# Designing a minibinder against an SRPBCC family protein

The target, an SRPBCC family protein: MAAASAFIDIPVSADQVWQLIGGFNSLPDWLPLVATSESGEGGRLRHLQTVDGTVIVERLQTFDNAGKTYSYSIVEAPFPVTDYLATLRVEALGDGARVTWSGQFTPAGVSTEAAEELFAGVYQGGLAALSGNFAG

The starting binder: EDERRRRRRRLGLALRNFVTAALRIAAAFARDRDDGDDDDEDSQEAFRRFFRFAVSRARVLLRQLQ

Structure prediction before any mutation:
Amino acid sequence: MAAASAFIDIPVSADQVWQLIGGFNSLPDWLPLVATSESGEGGRLRHLQTVDGTVIVERLQTFDNAGKTYSYSIVEAPFPVTDYLATLRVEALGDGARVTWSGQFTPAGVSTEAAEELFAGVYQGGLAALSGNFAG
Amino acid sequence: EDERRRRRRRLGLALRNFVTAALRIAAAFARDRDDGDDDDEDSQEAFRRFFRFAVSRARVLLRQLQ
């Protein structure tokens, strides 16, 4: 079992951050790679399409609006892993917030190190993009 | 000012880490091609889909650094 995690501190409240990122289908609002997200299965599936047309389908596993966290798995994606389960979490940190994006997965046809580095980069890049929505 | 500089640094590291990981994954696919079964269309298509995604993400990160 492999894992990756990244976090970023944002100088706005957890409520403000969650308003932007807490919707399971909100990825196009804050991740530049994601062009569209279409809801399926009553909101439990998100059908993502990237700006280059890659299809990624993910399924909501847990959702805690009061706790400002959700977890999800992969139904279809071009990633060399199985058993993917990731969590997005927003926590109050003083007057601001900490956003943590983490995942666990089983490498498929690649080393543990390569899989962990791939997803660390994905999470780091997404969180860096997120911070630009609140700068200033 | 300092926040913009921190963001650029974070984006630069994210790009470097992602490209490094993508190259390692490509090398893993190359090692598996020495097995004769790895020449089938399904293996080639999985590799191509991964690389299309990887290139797209790298371009997005580069655009954010601009």

All structures here, and all judgments of whether binding rises, falls or holds, are computed rather than measured.

## Helix 2 and the loop around target Pro78

What does phenylalanine in place of the binder's Ala46 do to binding? It is predicted to impair it. Ala46, on helix 2, has no lasting contact with the target, and the mutant cannot be placed reliably, so contacts do not explain the loss. The starting design remains the template, the best design so far, on which the next mutant is built.

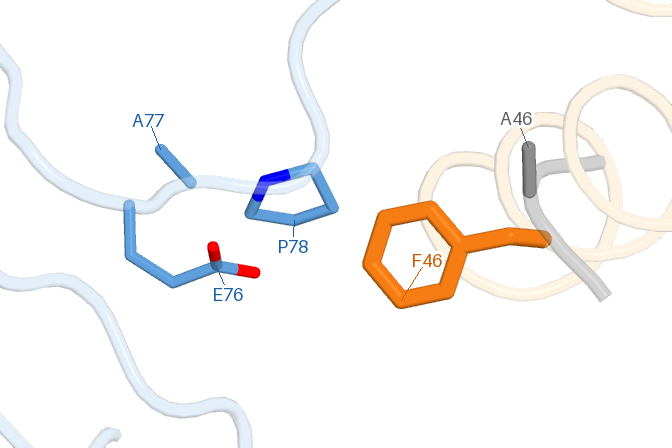
Phenylalanine in place of Ala46, overlaid on the template's pose near target Glu76, Ala77 and Pro78, with the old side chain gray, the new one orange and target residues blue. Only one of the repeated predictions is pictured each time, with dashes for its possible hydrogen bonds; the text follows the consensus of the predictions, so the two can differ.

Is binding tighter, looser or the same with tryptophan in place of the binder's Phe53? Tighter, by prediction. Phe53 lies against target Leu33, Thr54, Pro78 and Phe79. Tryptophan gives up Leu33 but reaches target Leu118 and Val122, so its larger ring probably spans this mostly nonpolar patch better. Elsewhere, binder Arg7 and Arg57 gain hydrogen bonds to the backbone of target Ala128 and Gly121, respectively, and binder Arg52 gains a salt bridge to target Asp52. This mutant becomes the template.

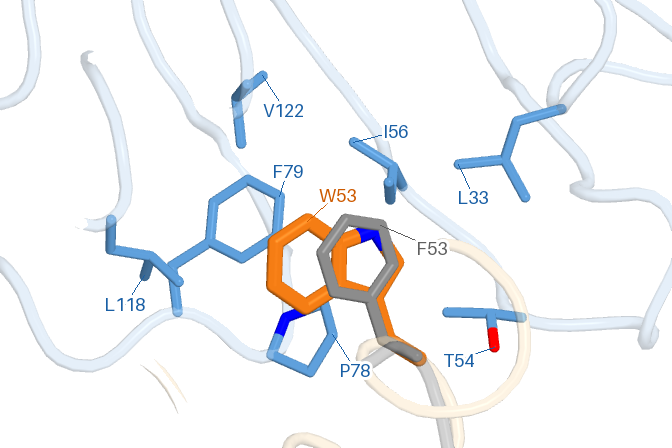
Tryptophan in place of Phe53, among target Leu33, Thr54, Pro78, Phe79, Leu118 and Val122.

## Along the binding faces of both helices

Are valines in place of the binder's Arg10 and Gln64 a help, a hindrance or neither? A large hindrance to predicted binding. In the template, Arg10 on helix 1 rests on target Ile8, and Gln64 on helix 2 rests on target Pro32. The mutant finds no convincing fit. Valine is short and a poor helix former, which could matter at either site. Neither swap is kept.

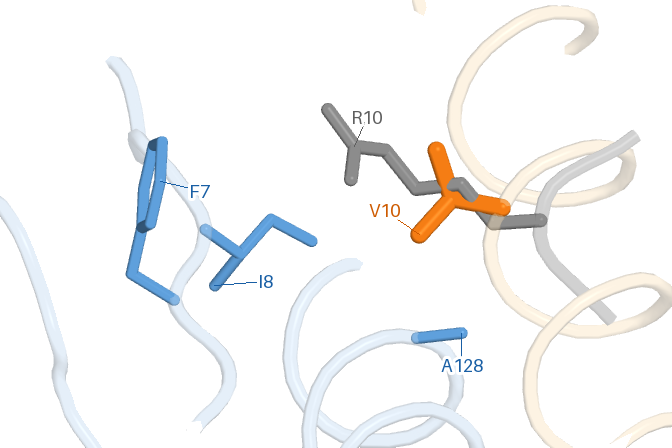
Valine in place of Arg10, overlaid on the template's pose near target Phe7, Ile8 and Ala128.

Does the binder gain or lose affinity with threonine in place of Asn17 and lysine in place of Arg57? It is expected to lose a great deal. Asn17 hydrogen bonds to target Gln124, while Arg57 lies along target Leu33 and Val122 and bonds to the backbone of Gly121 and Val122. The mutant's placement is uncertain. Branched threonine may strain helix 1, or lysine may cover less surface than arginine, but the effects cannot be separated. The template stands.

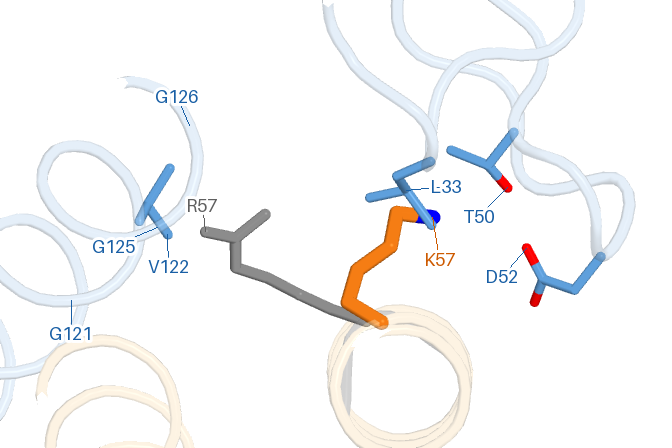
Lysine in place of Arg57, overlaid on the template's pose near target Leu33, Gly121 and Val122.

How does the binder fare with glutamine in place of Leu11 and valine in place of Arg24? Far worse in the prediction, with no dependable binding arrangement. Leu11 makes a nonpolar contact with target Ala128, and Arg24 touches target Ala114 and pairs with Glu117. The swaps make the first site polar and strip the charge from the second. Either might be costly, and both are dropped.

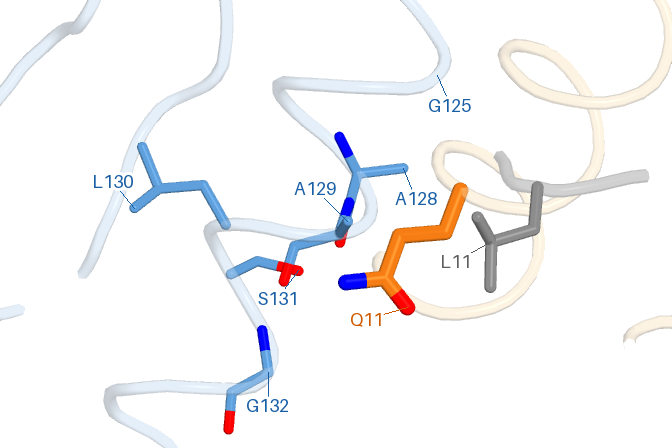
Glutamine in place of Leu11, overlaid on the template's pose near target Gly125, Ala128 and Ala129.

Should asparagine in place of the binder's Ala21, with lysine in place of Arg24, be kept or cut? Cut, as modelled binding worsens sharply. Ala21 sits against target Glu117 and Leu118, and Arg24 forms a salt bridge with that same glutamate. Asparagine may be too large and polar for the space, and lysine keeps the charge but shortens the reach. Without a trustworthy structure for the mutant, both remain guesses.

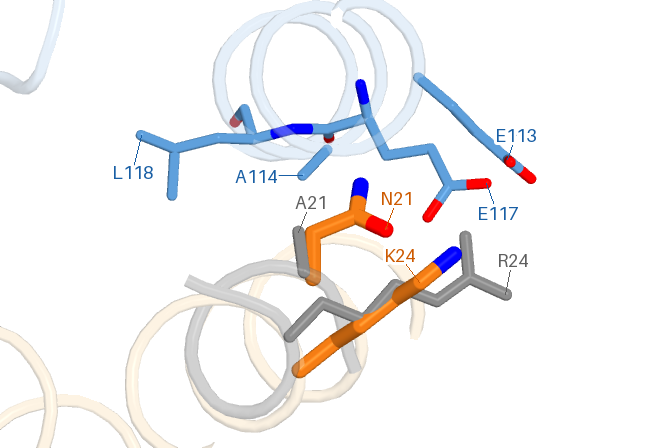
Asparagine in place of Ala21 and lysine in place of Arg24, overlaid on the template's pose near target Glu113, Ala114, Glu117 and Leu118.

What happens to binding with glutamine in place of the binder's Arg57? It is computed to weaken, and the template stays. This lone swap removes the arginine that covers target Leu33 and Val122 and bonds to the nearby backbone, and no clear pose emerges. Glutamine is shorter and still polar, so it may offer too little to those nonpolar side chains.

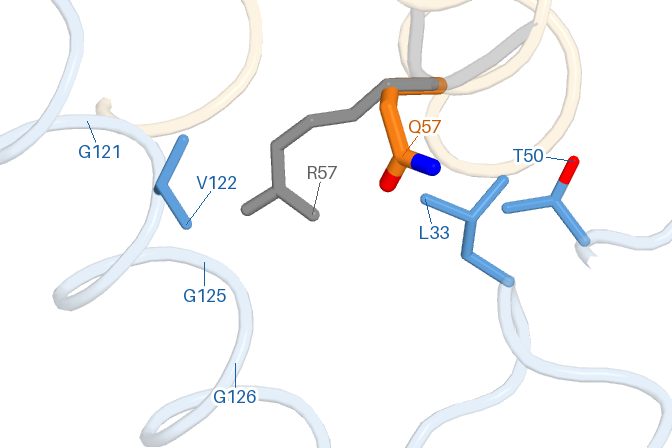
Glutamine in place of Arg57, overlaid on the template's pose near target Leu33, Gly121 and Val122.

Do serine in place of the binder's Ala21 and tyrosine in place of Asp32 make binding tighter, looser or the same? Looser, by prediction, and the mutant's position is unresolved. Ala21 nestles against target Glu117 and Leu118, whereas Asp32, farther along helix 1, has no consistent partner. A hydroxyl may be unwelcome beside the leucine, though the tyrosine could also contribute. Neither is carried forward.

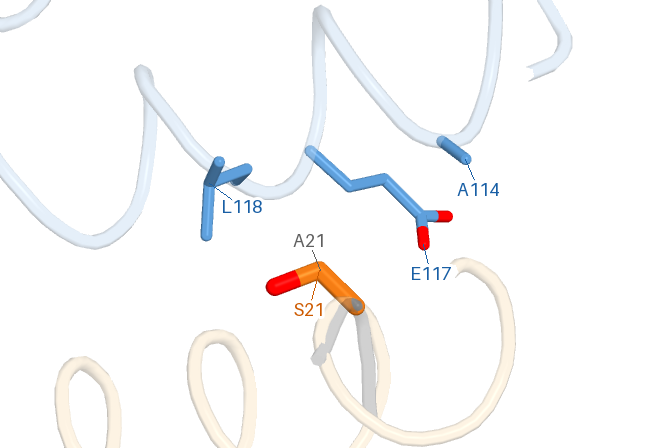
Serine in place of Ala21, beside target Ala114, Glu117 and Leu118.

Does methionine in place of the binder's Ile25 help or hinder? It greatly hinders predicted binding and is discarded. Ile25, on helix 1, fits among target Pro80, Val110, Ala114 and Leu118, and the mutant has no reliable fit. Both side chains are hydrophobic, so shape is the likely issue: compact, branched isoleucine seems to suit this hollow better than a long, flexible chain.

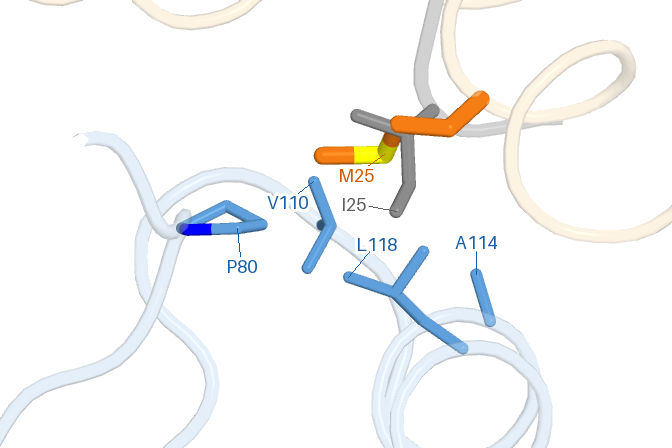
Methionine in place of Ile25, overlaid on the template's pose among target Pro80, Val110, Ala114 and Leu118.

Is affinity gained or lost with arginine in place of the binder's Phe18 and proline in place of its Arg52? Much of the predicted affinity is lost, along with any clear pose. Phe18 presses on target Leu118 and Val122, and Arg52 holds target Asp52 through a salt bridge and a backbone hydrogen bond. Burying a charge on a greasy patch and putting proline inside a helix are each plausible causes. The template is unchanged.

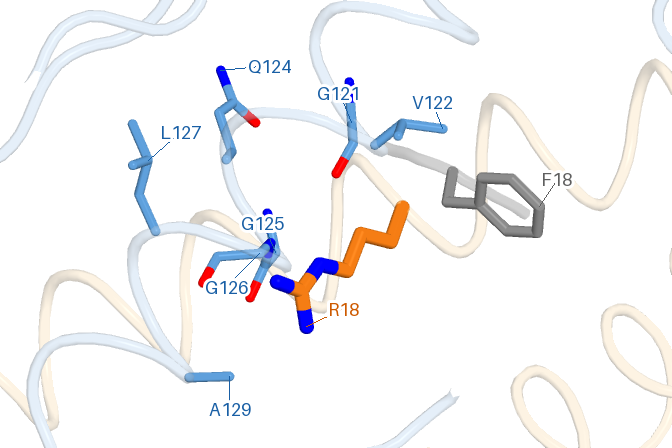
Arginine in place of Phe18, overlaid on the template's pose near target Gly121, Val122 and Gly125.

How does a mutant with methionines in place of the binder's Arg7 and Leu11 compare with the template? It is predicted to fare far worse and is set aside. Arg7 bonds to the backbone of target Ala128 and lies over Gly132, while Leu11 also meets Ala128. The new contacts cannot be read with confidence. Methionine cannot donate arginine's hydrogen bond and is floppier than leucine, but this pair does not show which matters.

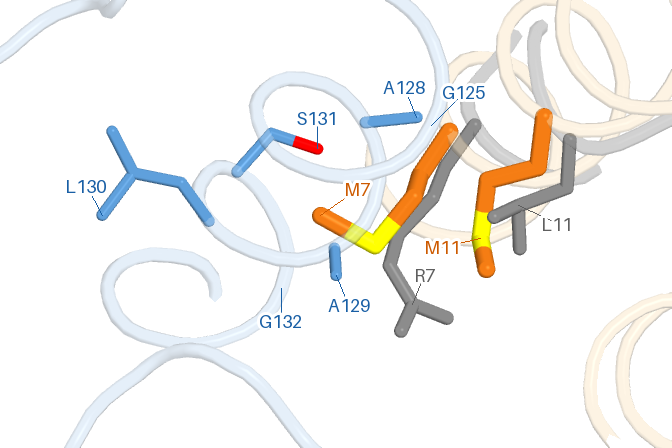
Methionines in place of Arg7 and Leu11, overlaid on the template's pose near target Ala128, Ala129 and Gly132.

What is the call on alanine in place of the binder's Phe18 and lysine in place of Ser56: keep, cut or indifferent? Cut, since computed binding falls steeply and the mutant has no settled placement. Alanine removes the ring that covers target Leu118 and Val122. Lysine could in principle pair with target Asp52, but it may be too long for a spot where serine already hydrogen bonds to that residue.

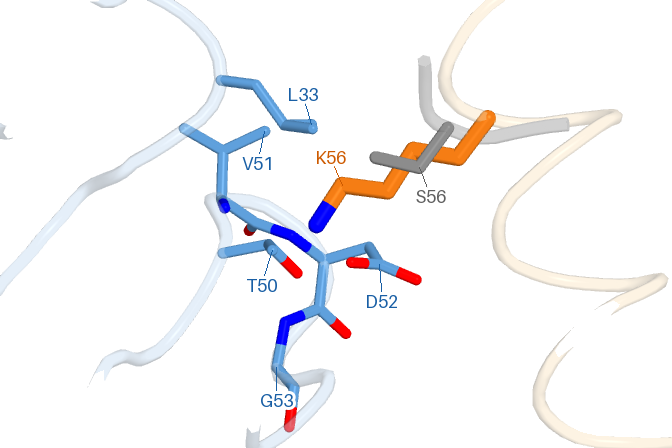
Lysine in place of Ser56, overlaid on the template's pose near target Leu33, Val51 and Asp52.

## Around target Gly121 and Gln124

What do glutamate in place of the binder's Arg10 and arginine in place of Asn17 do to binding? They are predicted to enhance it greatly. Position 10 trades its contact with target Ile8 for a hydrogen bond to Gln124. Arg17 keeps asparagine's bond to Gln124, stretches over target Glu117, Ala120 and Gly121, and forms a salt bridge with Glu117. This richer polar network probably explains the gain, though neither swap can be credited alone. Both enter the template.

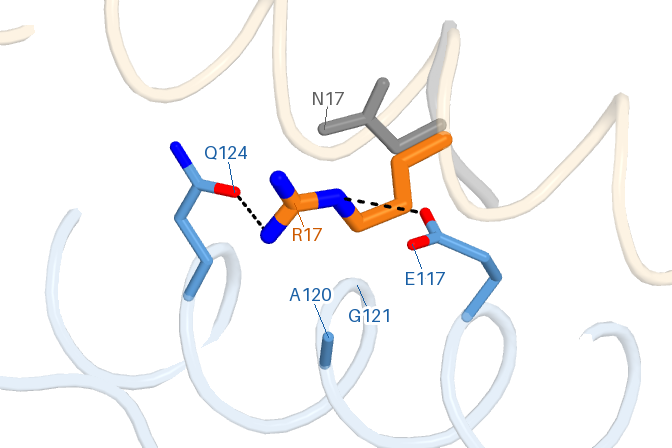
Arginine in place of Asn17, beside target Glu117, Ala120, Gly121 and Gln124.

With phenylalanines in place of the binder's Ala46 and Arg57, is binding tighter, looser or the same? Tighter in the model, and both are kept. Phe46 reaches target Pro78, Phe79 and Pro80, where alanine had no regular contact. Phe57 loses arginine's backbone hydrogen bonds but lies against target Leu33, Gly121 and Val122. Binder Phe50 picks up target Pro78 as Trp53 releases it, and binder Leu61 and Gln64 meet target Gly125 and Ala129, respectively.

Broader nonpolar packing seems to outweigh the lost bonds. Phe46 alone was unfavorable in the starting design, so either its effect depends on its surroundings or Phe57 more than offsets it.

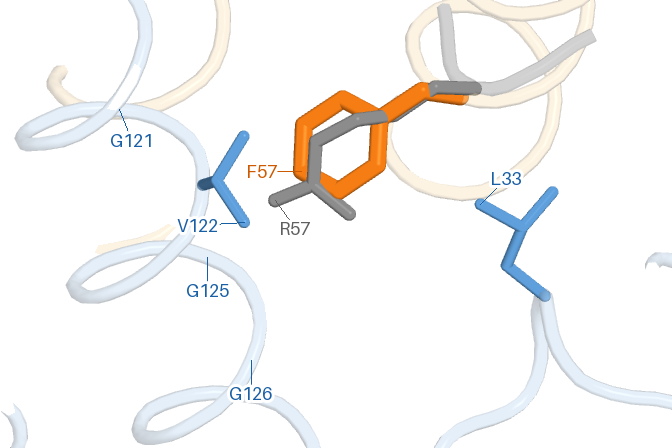
Phenylalanine in place of Arg57, beside target Leu33, Gly121, Val122 and Gly125.

Are glutamine in place of the binder's Leu13 and arginine in place of Asp35 a help, a hindrance or neither? A help to predicted binding, and this mutant becomes the template. Leu13 only grazes target Gln124, whereas glutamine's amide hydrogen bonds to it. Position 35 has no persistent target contact before or after. The new bond is a plausible cause, but an indirect effect of the charge reversal cannot be excluded.

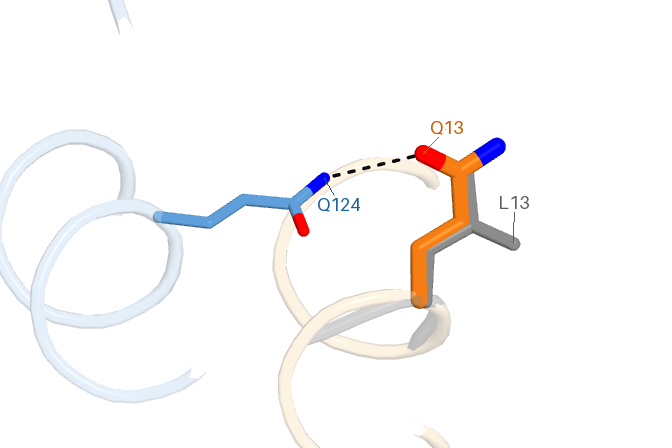
Glutamine in place of Leu13, beside target Gln124.

## The edges of the interface

Does the binder gain or lose affinity with glutamate in place of Arg24 and threonine in place of Ser56? Neither: expected affinity is about the same, so the template stays. Arg24, by now paired with target Glu113, gives way to a glutamate that hydrogen bonds to target Ser111 and touches Ala114. Thr56 keeps serine's bond to target Asp52 and adds contact with Leu33. The salt bridge may be dispensable, or the new contacts may compensate for it.

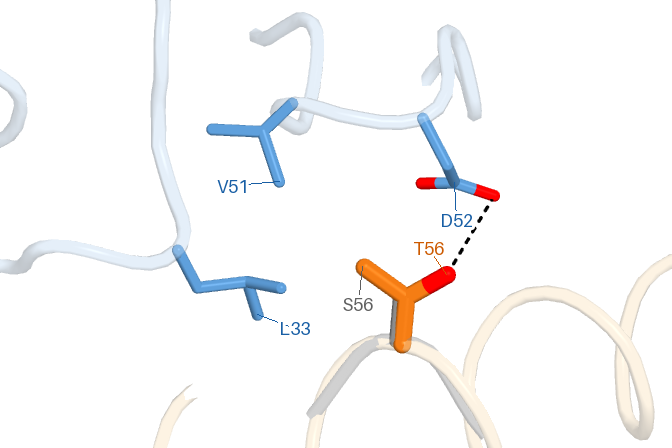
Threonine in place of Ser56, beside target Leu33, Val51 and Asp52.

How does the binder fare with methionine in place of Arg7 and glycine in place of Asp38? About equally in the prediction, and neither swap is adopted. Methionine loses arginine's bond to the backbone of target Ala128 and merely brushes Ala128, Ser131 and Gly132. Position 38, in the binder's loop, has no stable target contact either way. This hints that the earlier double methionine mutant suffered mainly at Leu11, although the template has since changed.

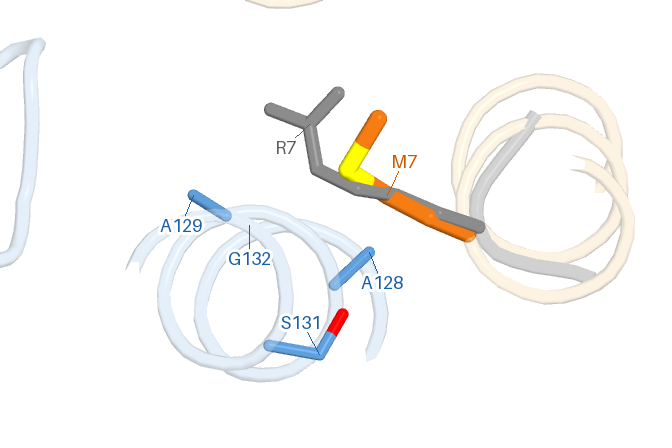
Methionine in place of Arg7, near target Ala128, Ser131 and Gly132.

## What this target wants from a binder

The best design carries Glu10, Gln13, Arg17, Arg35, Phe46, Trp53 and Phe57. It is predicted to bind far better than the start, with a confidently modelled interface.

Its sequence: EDERRRRRRELGQALRRFVTAALRIAAAFARDRDRGDDDDEDSQEFFRRFFRWAVSFARVLLRQLQ

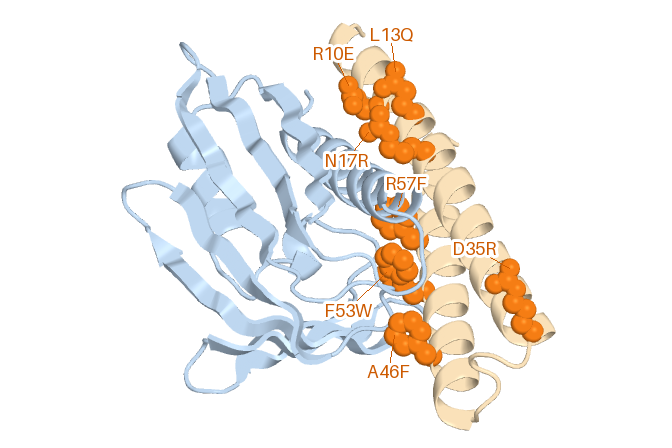
The whole final complex, with the target pale blue, the binder pale orange and the side chains that differ from the start as orange spheres.

The predictions favor an aromatic core. Binder Phe18, Phe50, Trp53 and Phe57 cover the nonpolar surface around target Leu118 and Val122, with Phe46 on the loop from target Pro78 to Pro80. Of the adopted swaps, only Trp53 shows its benefit in isolation. Around this core, the binder appears best served by branched isoleucine at 25, small alanine at 21 and leucine at 11.

They also favor polar side chains matched to partners at the rim. Binder Glu10, Gln13 and Arg17 hydrogen bond to target Gln124, while binder Arg17, Arg49 and Arg52 pair with target Glu117, Glu76 and Asp52, respectively. A small hydroxyl side chain at binder position 56 suits that aspartate too. The binder's arginines at 7 and 24 look more negotiable.

The predictions argue most directly against methionine at binder position 25, glutamine at 57, and phenylalanine at 46 as a lone change to the starting design. Paired swaps suggest, less certainly, avoiding polar residues at 11 and 21, a charged or tiny residue at 18, proline at 52 and a long side chain at 56.